Client: What surface does the binder cover on this target, the (S)-ureidoglycine aminohydrolase cupin domain-containing protein from Microbacteriaceae?

Consultant: A patch made mostly of strands and loops. All structures and outcomes here come from computation, not experiment.

Client: The target sequence is: MSELLPAGTNAAVRATETGIELEAVPTADVVAGDPRQGIAELGTIGDCEAGIWELREGTTTDTEVDELFVVLSGGATIELLDGPGVEAGTVFEVAAGDVMRLVAGTRTKWTVPDHIRKVYLSEQ

The starting minibinder, 66 residues long, is: DFLARVRNAADFERLFELLAEKSARLAARYERRFERFRARNPGLSLEEVQRAFVRKHYRYLRAILQ

Predicted complex (target, then binder):
Amino acid sequence: MSELLPAGTNAAVRATETGIELEAVPTADVVAGDPRQGIAELGTIGDCEAGIWELREGTTTDTEVDELFVVLSGGATIELLDGPGVEAGTVFEVAAGDVMRLVAGTRTKWTVPDHIRKVYLSEQ
Amino acid sequence: DFLARVRNAADFERLFELLAEKSARLAARYERRFERFRARNPGLSLEEVQRAFVRKHYRYLRAILQ
């Protein structure tokens, strides 16, 4: 995969319209539905990487890395299941314009009613 | 501490098995991170670059695998 905004360039992309090739979420991570996901890589800044991610309708689980993200479109319900300092059952509902932090090692369940597209910055 | 003892390709393969048990998508993310890291370190042997990668990501990998 190539970076859309490689380090050392002055450039811009319209992240809400960037084409993303979607693939099925691996069955081990699927709770319900037939969700599909994909990433478009933006580039790196310092020790972080940035990208655009989309997840389609369904319910999935994941183990998170340290990350900040902003939702560009759609939304999700994100339940915290386990992890450092986690109160199990804590729920966030995120939609376009919301910013959220995910802490490395947190187990999450994402319920997506239609889609969610986000820009993220994570430690690499 | 398994991470402190990663020495060779078999240990590194075991690391990715553990990541995949946490999440298949997590394992795929770290494979991509490793590919970039290796491309930026062409003078290192495979095992040298694997050990360097684990050292660079140690704190996050430990948090994930606990």

In which direction does the binder replacement Arg25→Met, in helix 2, push predicted binding?

Consultant: Downward. Neither the start nor this mutant settles into a reliable pose, so contacts cannot explain the drop.

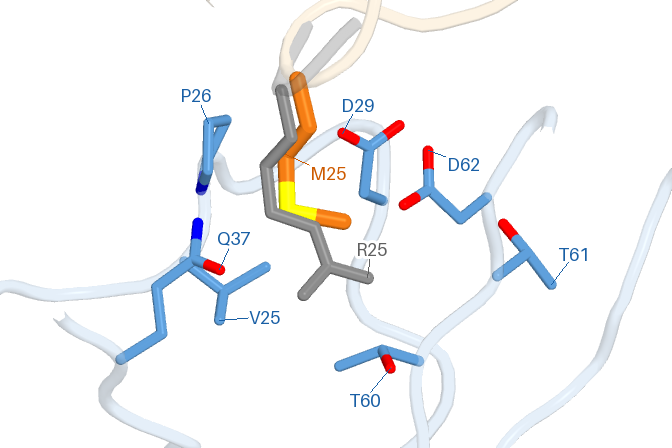
Arg25→Met near target Asp29, Gln37 and Asp62, with the old side chain gray, the new one orange and target residues blue. Throughout, dashed lines are the polar contacts of just the one model drawn; the discussion ignores those that don't recur across predictions.

Client: I'm tempted to drop Tyr60→Gln, in helix 3. Would that mean missing a better binder?

Consultant: Yes, keep it; predicted binding is far better. A credible pose appears, with Gln60 hydrogen-bonding to the backbone of target Asp66 and Glu123 and resting against Ala104. A slender amide probably fits where the bulky ring cannot. This becomes the running best.

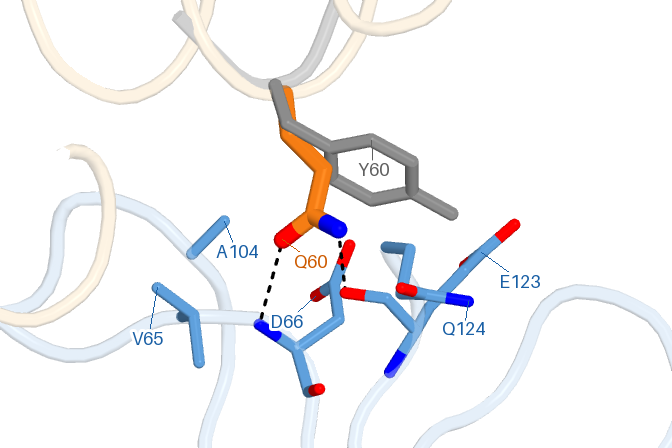
Tyr60→Gln with target Asp66, Ala104 and Glu123.

Client: Does Lys22→His, in helix 1, improve complementarity?

Consultant: No, predicted binding worsens. Both residues touch target Thr63 and use their backbone to hydrogen-bond with Thr63 and Arg107. Binder Gln60 shifts its packing from target Asp66 to Val65, but nothing clearly explains the loss.

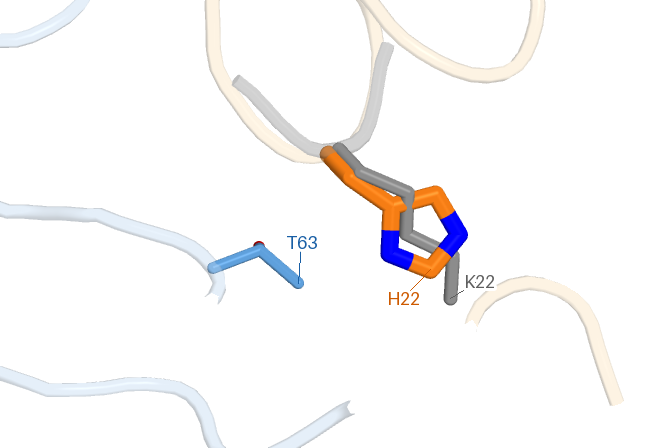
Lys22→His beside target Thr63.

Client: How is the thermodynamic favourability of binding affected by Ser23→Leu, in the loop after helix 1, together with Arg25→Asp?

Consultant: It is predicted to fall sharply, leaving no dependable pose. In the running best, Ser23 hydrogen-bonds to target Asp62, while Arg25 forms salt bridges with Asp29 and Asp62. Leucine cannot make that hydrogen bond and aspartate may repel those acids, but this pair cannot apportion the blame.

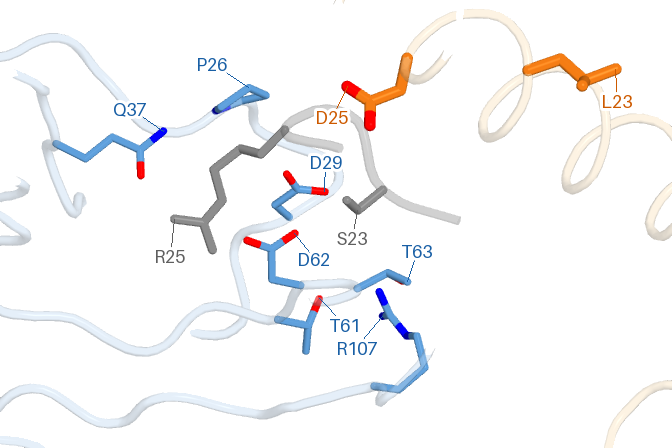
Ser23→Leu and Arg25→Asp, overlaid on the earlier pose, near target Asp29 and Asp62.

Client: Should Gln60→Thr bind worse than the running best?

Consultant: Yes, worse, by prediction. Threonine hydrogen-bonds to target Glu123 but loses glutamine's bonds to the target backbone, plausibly because it is too short. Binder Arg29 and Arg33 also lose their salt bridges to target Glu49.

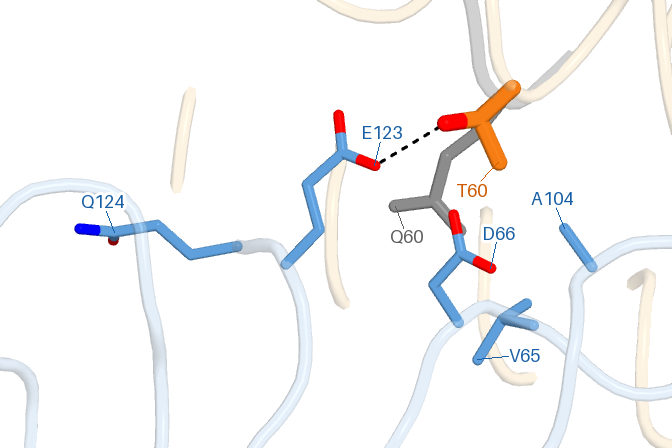
Gln60→Thr with target Asp66 and Glu123.

Client: Does combining His57→Lys, also in helix 3, with Gln60→Thr lose affinity?

Consultant: Yes, much of the predicted affinity is lost. Lys57 keeps histidine's packing against target Gln124 and adds a hydrogen bond to its backbone, while Thr60 again bonds only to Glu123. Since threonine alone costs less, lysine seems to add harm, though its contacts don't show why.

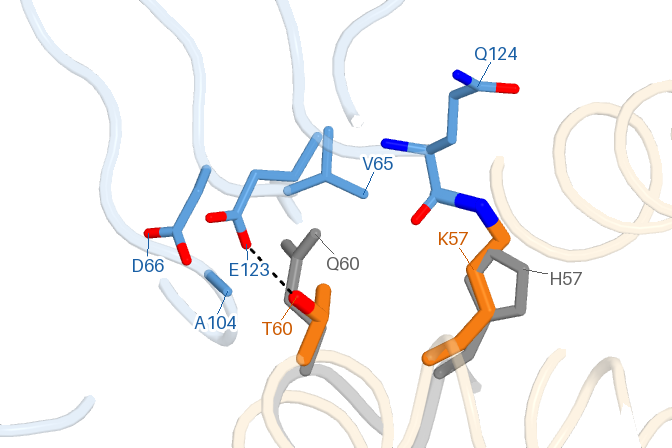
His57→Lys and Gln60→Thr near target Glu123 and Gln124.

Client: Which way does Leu26→His, in helix 2, push binding?

Consultant: Steeply downward in the model, and the pose becomes uncertain. Leu26 lies against target Thr63, a contact that may suit a nonpolar side chain better than a polar ring.

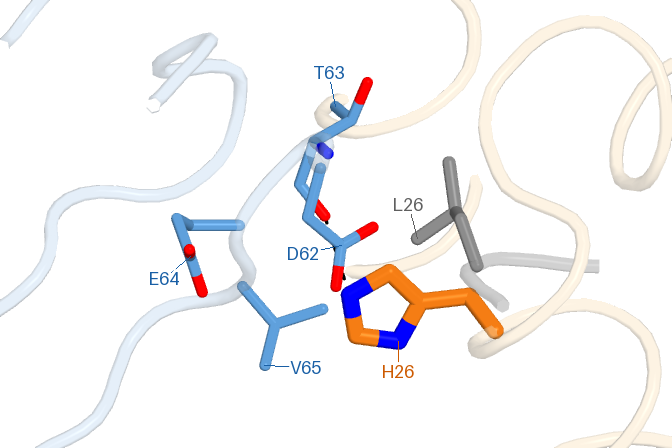
Leu26→His beside target Thr63.

Client: Would dropping Arg25→His mean missing a better binder?

Consultant: No, it is expected to bind about the same. Histidine gives up the salt bridges and the contacts with target Val25, Pro26 and Gln37. It still hydrogen-bonds to Asp62 and, through its backbone, to Asp29. Positive charge looks dispensable here.

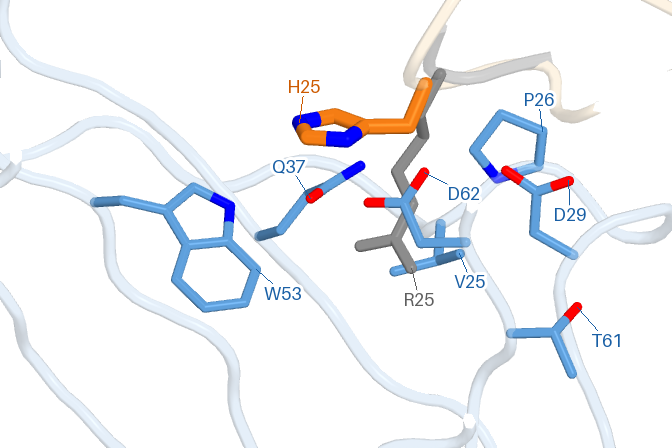
Arg25→His with target Asp29, Gln37 and Asp62.

Client: Does Arg59→His, in helix 3, improve the fit?

Consultant: No, predicted binding is essentially unchanged. Arginine's salt bridges to target Asp66 and Glu123 vanish, and histidine finds no lasting partner. Binder Gln60 gains a hydrogen bond to Glu123, which may compensate.

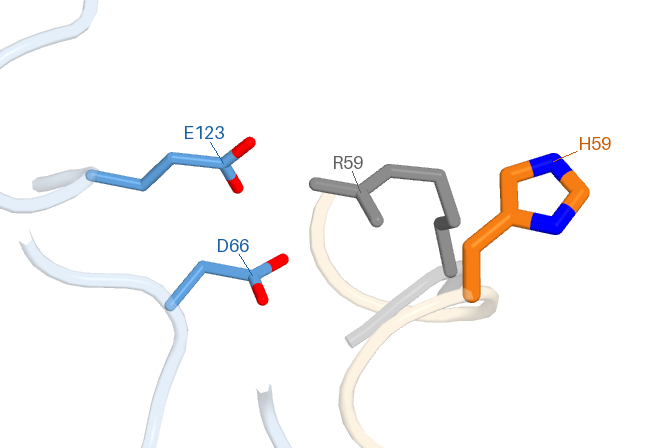
Arg59→His near target Asp66 and Glu123.

Client: How do Gln60→His and Ala63→Ile, both in helix 3, affect the favourability of binding?

Consultant: It is about unaffected in the calculation. His60 replaces glutamine's hydrogen bonds with ones to target Asp66 and the Gln124 backbone. Ile63 packs against target Ala104, which alanine only grazes, but binder Ile64 loses that contact. Gains and losses may cancel.

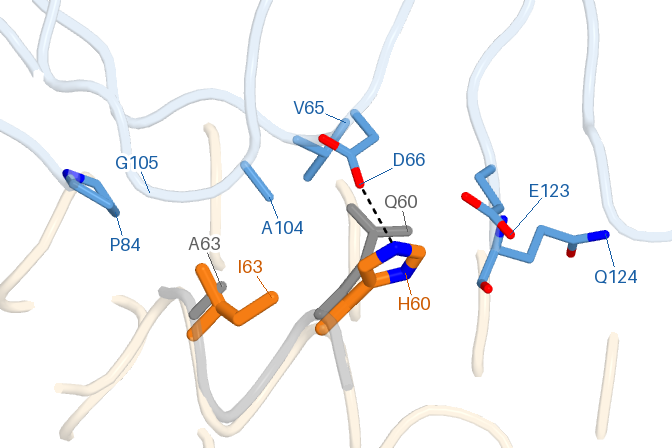
Gln60→His and Ala63→Ile with target Asp66, Ala104 and Gln124.

Client: Should Ser23→Tyr bind worse than the running best?

Consultant: Yes, far worse, the model says, with no trustworthy pose. Serine's small hydroxyl group bonds to target Asp62, and this loop position probably lacks room for a large side chain, which would also fit the earlier leucine mutant.

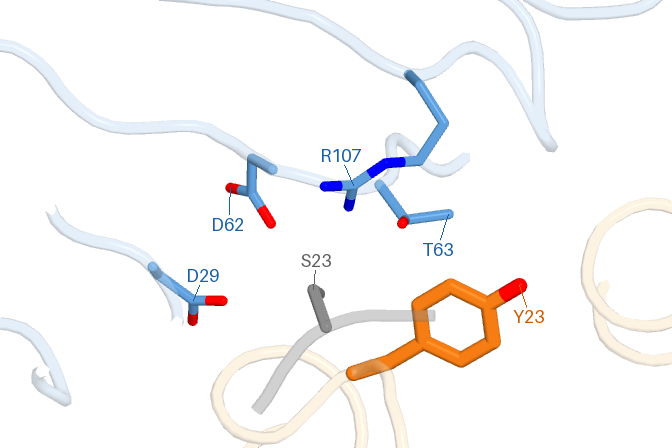
Ser23→Tyr near target Asp62 and Thr63.

Client: Does Arg33→Ser, in helix 2, lose affinity?

Consultant: Yes, predicted affinity falls. Arginine forms a salt bridge with target Glu49, bonds to the Glu123 backbone and packs against Gln124. Serine only brushes Gln124, so reach appears to matter.

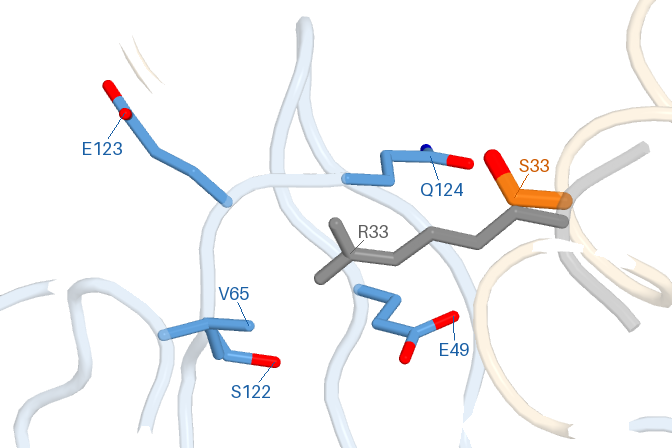
Arg33→Ser with target Glu49, Glu123 and Gln124.

Client: In which direction does Lys56→Arg, in helix 3, push binding?

Consultant: Nowhere much; the prediction stays put. Either positive side chain makes the salt bridge to target Asp47.

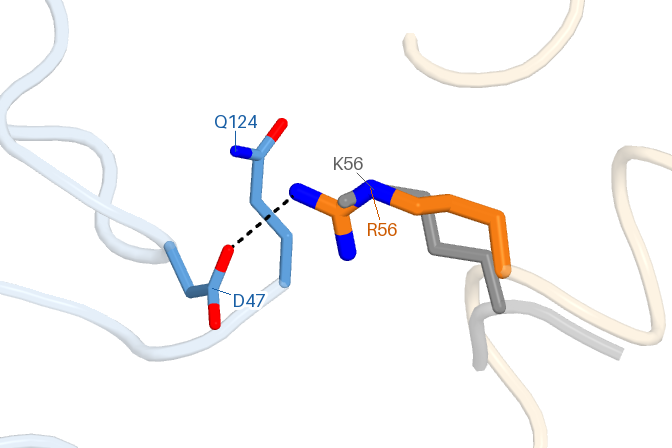
Lys56→Arg beside target Asp47.

Client: If I drop Arg33→Lys with Arg36→Glu, both in helix 2, do I miss a better binder?

Consultant: No, modelled binding is about the same. Lys33 retains the salt bridge to target Glu49. Glu36 loses arginine's bridges to Glu41 and Glu49 and puts a like charge near Glu41. That looks unfavourable, and the contacts don't explain why it is tolerated.

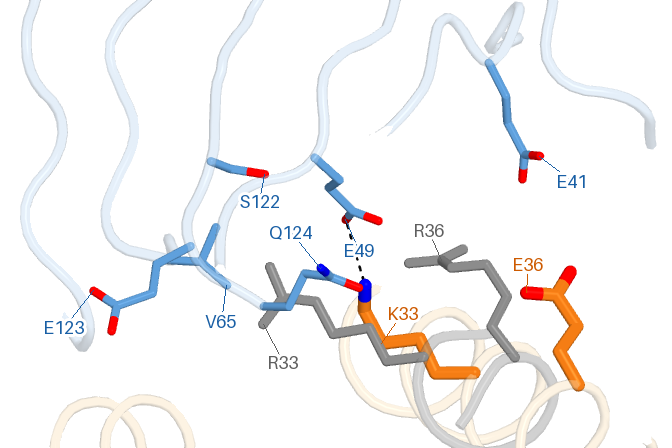
Arg33→Lys and Arg36→Glu with target Glu41 and Glu49.

Client: Does Arg25→Asp alone improve complementarity?

Consultant: No, predicted binding worsens greatly, and no convincing pose remains. It therefore does damage even without Leu23. Because histidine is tolerated, the likely cause is a negative charge beside target Asp29 and Asp62, more than the missing arginine.

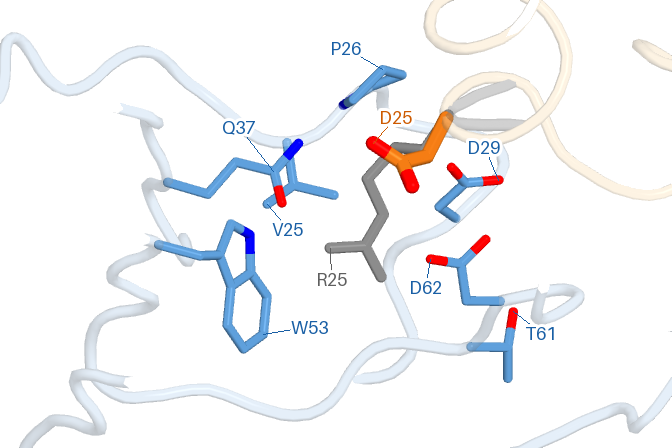
Arg25→Asp, overlaid on the earlier pose, near target Asp29 and Asp62.

Client: How is the favourability of binding affected by Arg33→Trp with Ala63→Val?

Consultant: It is computed to go up. Trp33 trades the salt bridge to target Glu49 for a hydrogen bond and packs against Glu49, Val65 and Gln124. Val63 rests against target Ala104. Binder Arg32 gains salt bridges to target Glu41 and Glu49, while binder Arg29 loses its bridge to Glu49. Fuller packing may explain the gain, though neither replacement can take sole credit. Both join Gln60 in the running best.

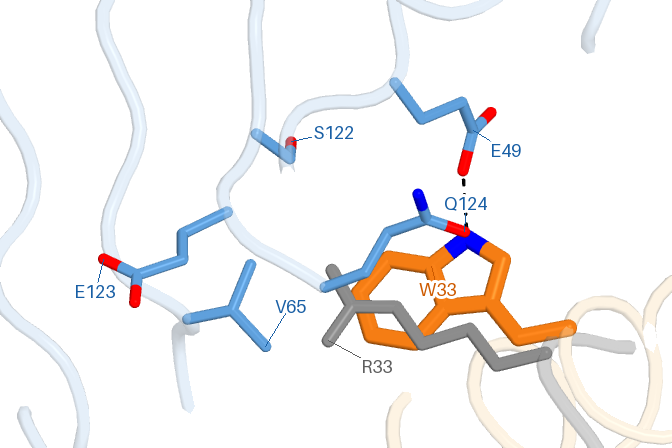
Arg33→Trp with target Glu49, Val65 and Gln124.

Client: On that background, should Arg25→Met bind worse than the running best?

Consultant: No, it is predicted to bind better, so it is carried forward. Methionine gives up hydrogen bonds to target Thr60 and Thr61 and the salt bridge to Asp62. It keeps the backbone bond to Asp29 and the packing on Val25, Gln37 and Asp62, and now also packs against Pro26 and Asp29. Its flexible, nonpolar chain seems to suit this spot once the binder has a settled pose, which the start lacks when the same replacement fares worse.

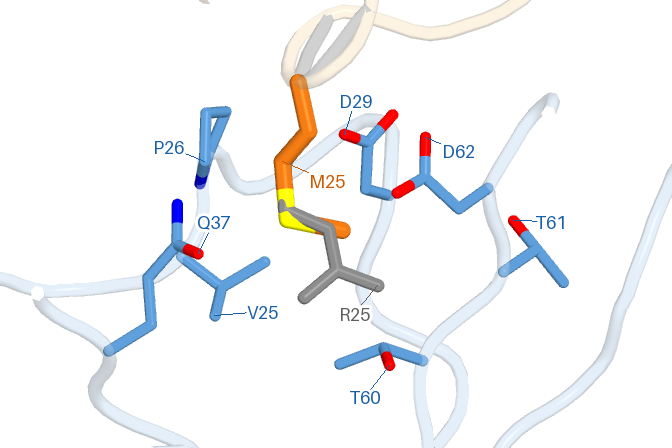
Arg25→Met with target Val25, Pro26, Asp29, Gln37 and Asp62.

Client: Which design is best overall?

Consultant: That last mutant, with Met25, Trp33, Gln60 and Val63. Its modelled interface is confident, and its predicted binding is far better than the start's.

Its sequence is: DFLARVRNAADFERLFELLAEKSAMLAARYERWFERFRARNPGLSLEEVQRAFVRKHYRQLRVILQ

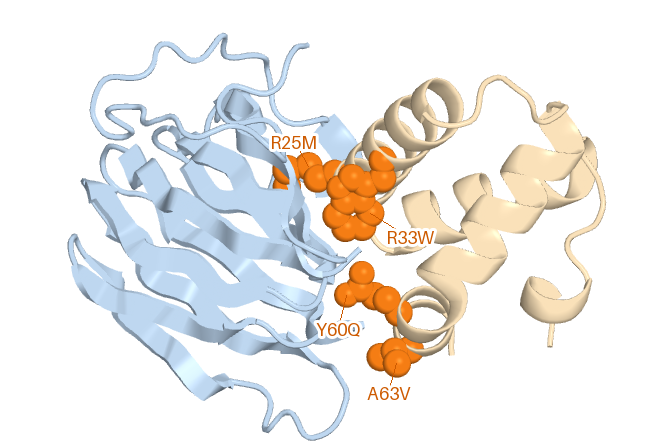
The final complex, with the target pale blue, the binder pale orange and side chains that differ from the start as orange spheres.

Client: So what does this target want from a binder?

Consultant: The predictions favor a polar side chain at binder position 60 that reaches the target backbone around Asp66 and Glu123, as glutamine does. Near target Asp62 and Thr63, they favor keeping Lys22, a small Ser23 and a nonpolar Leu26, with methionine at 25 once the pose is established. Position 33 favors a long or large side chain reaching target Glu49, and does best as tryptophan paired with Val63 against target Ala104.

Positive binder residues meet the target's acids around these contacts, though several salt bridges appear expendable. The predictions argue against a negative charge at 25, bulk at 23, histidine at 22 or 26, serine at 33, and tyrosine or threonine at 60, especially threonine combined with Lys57.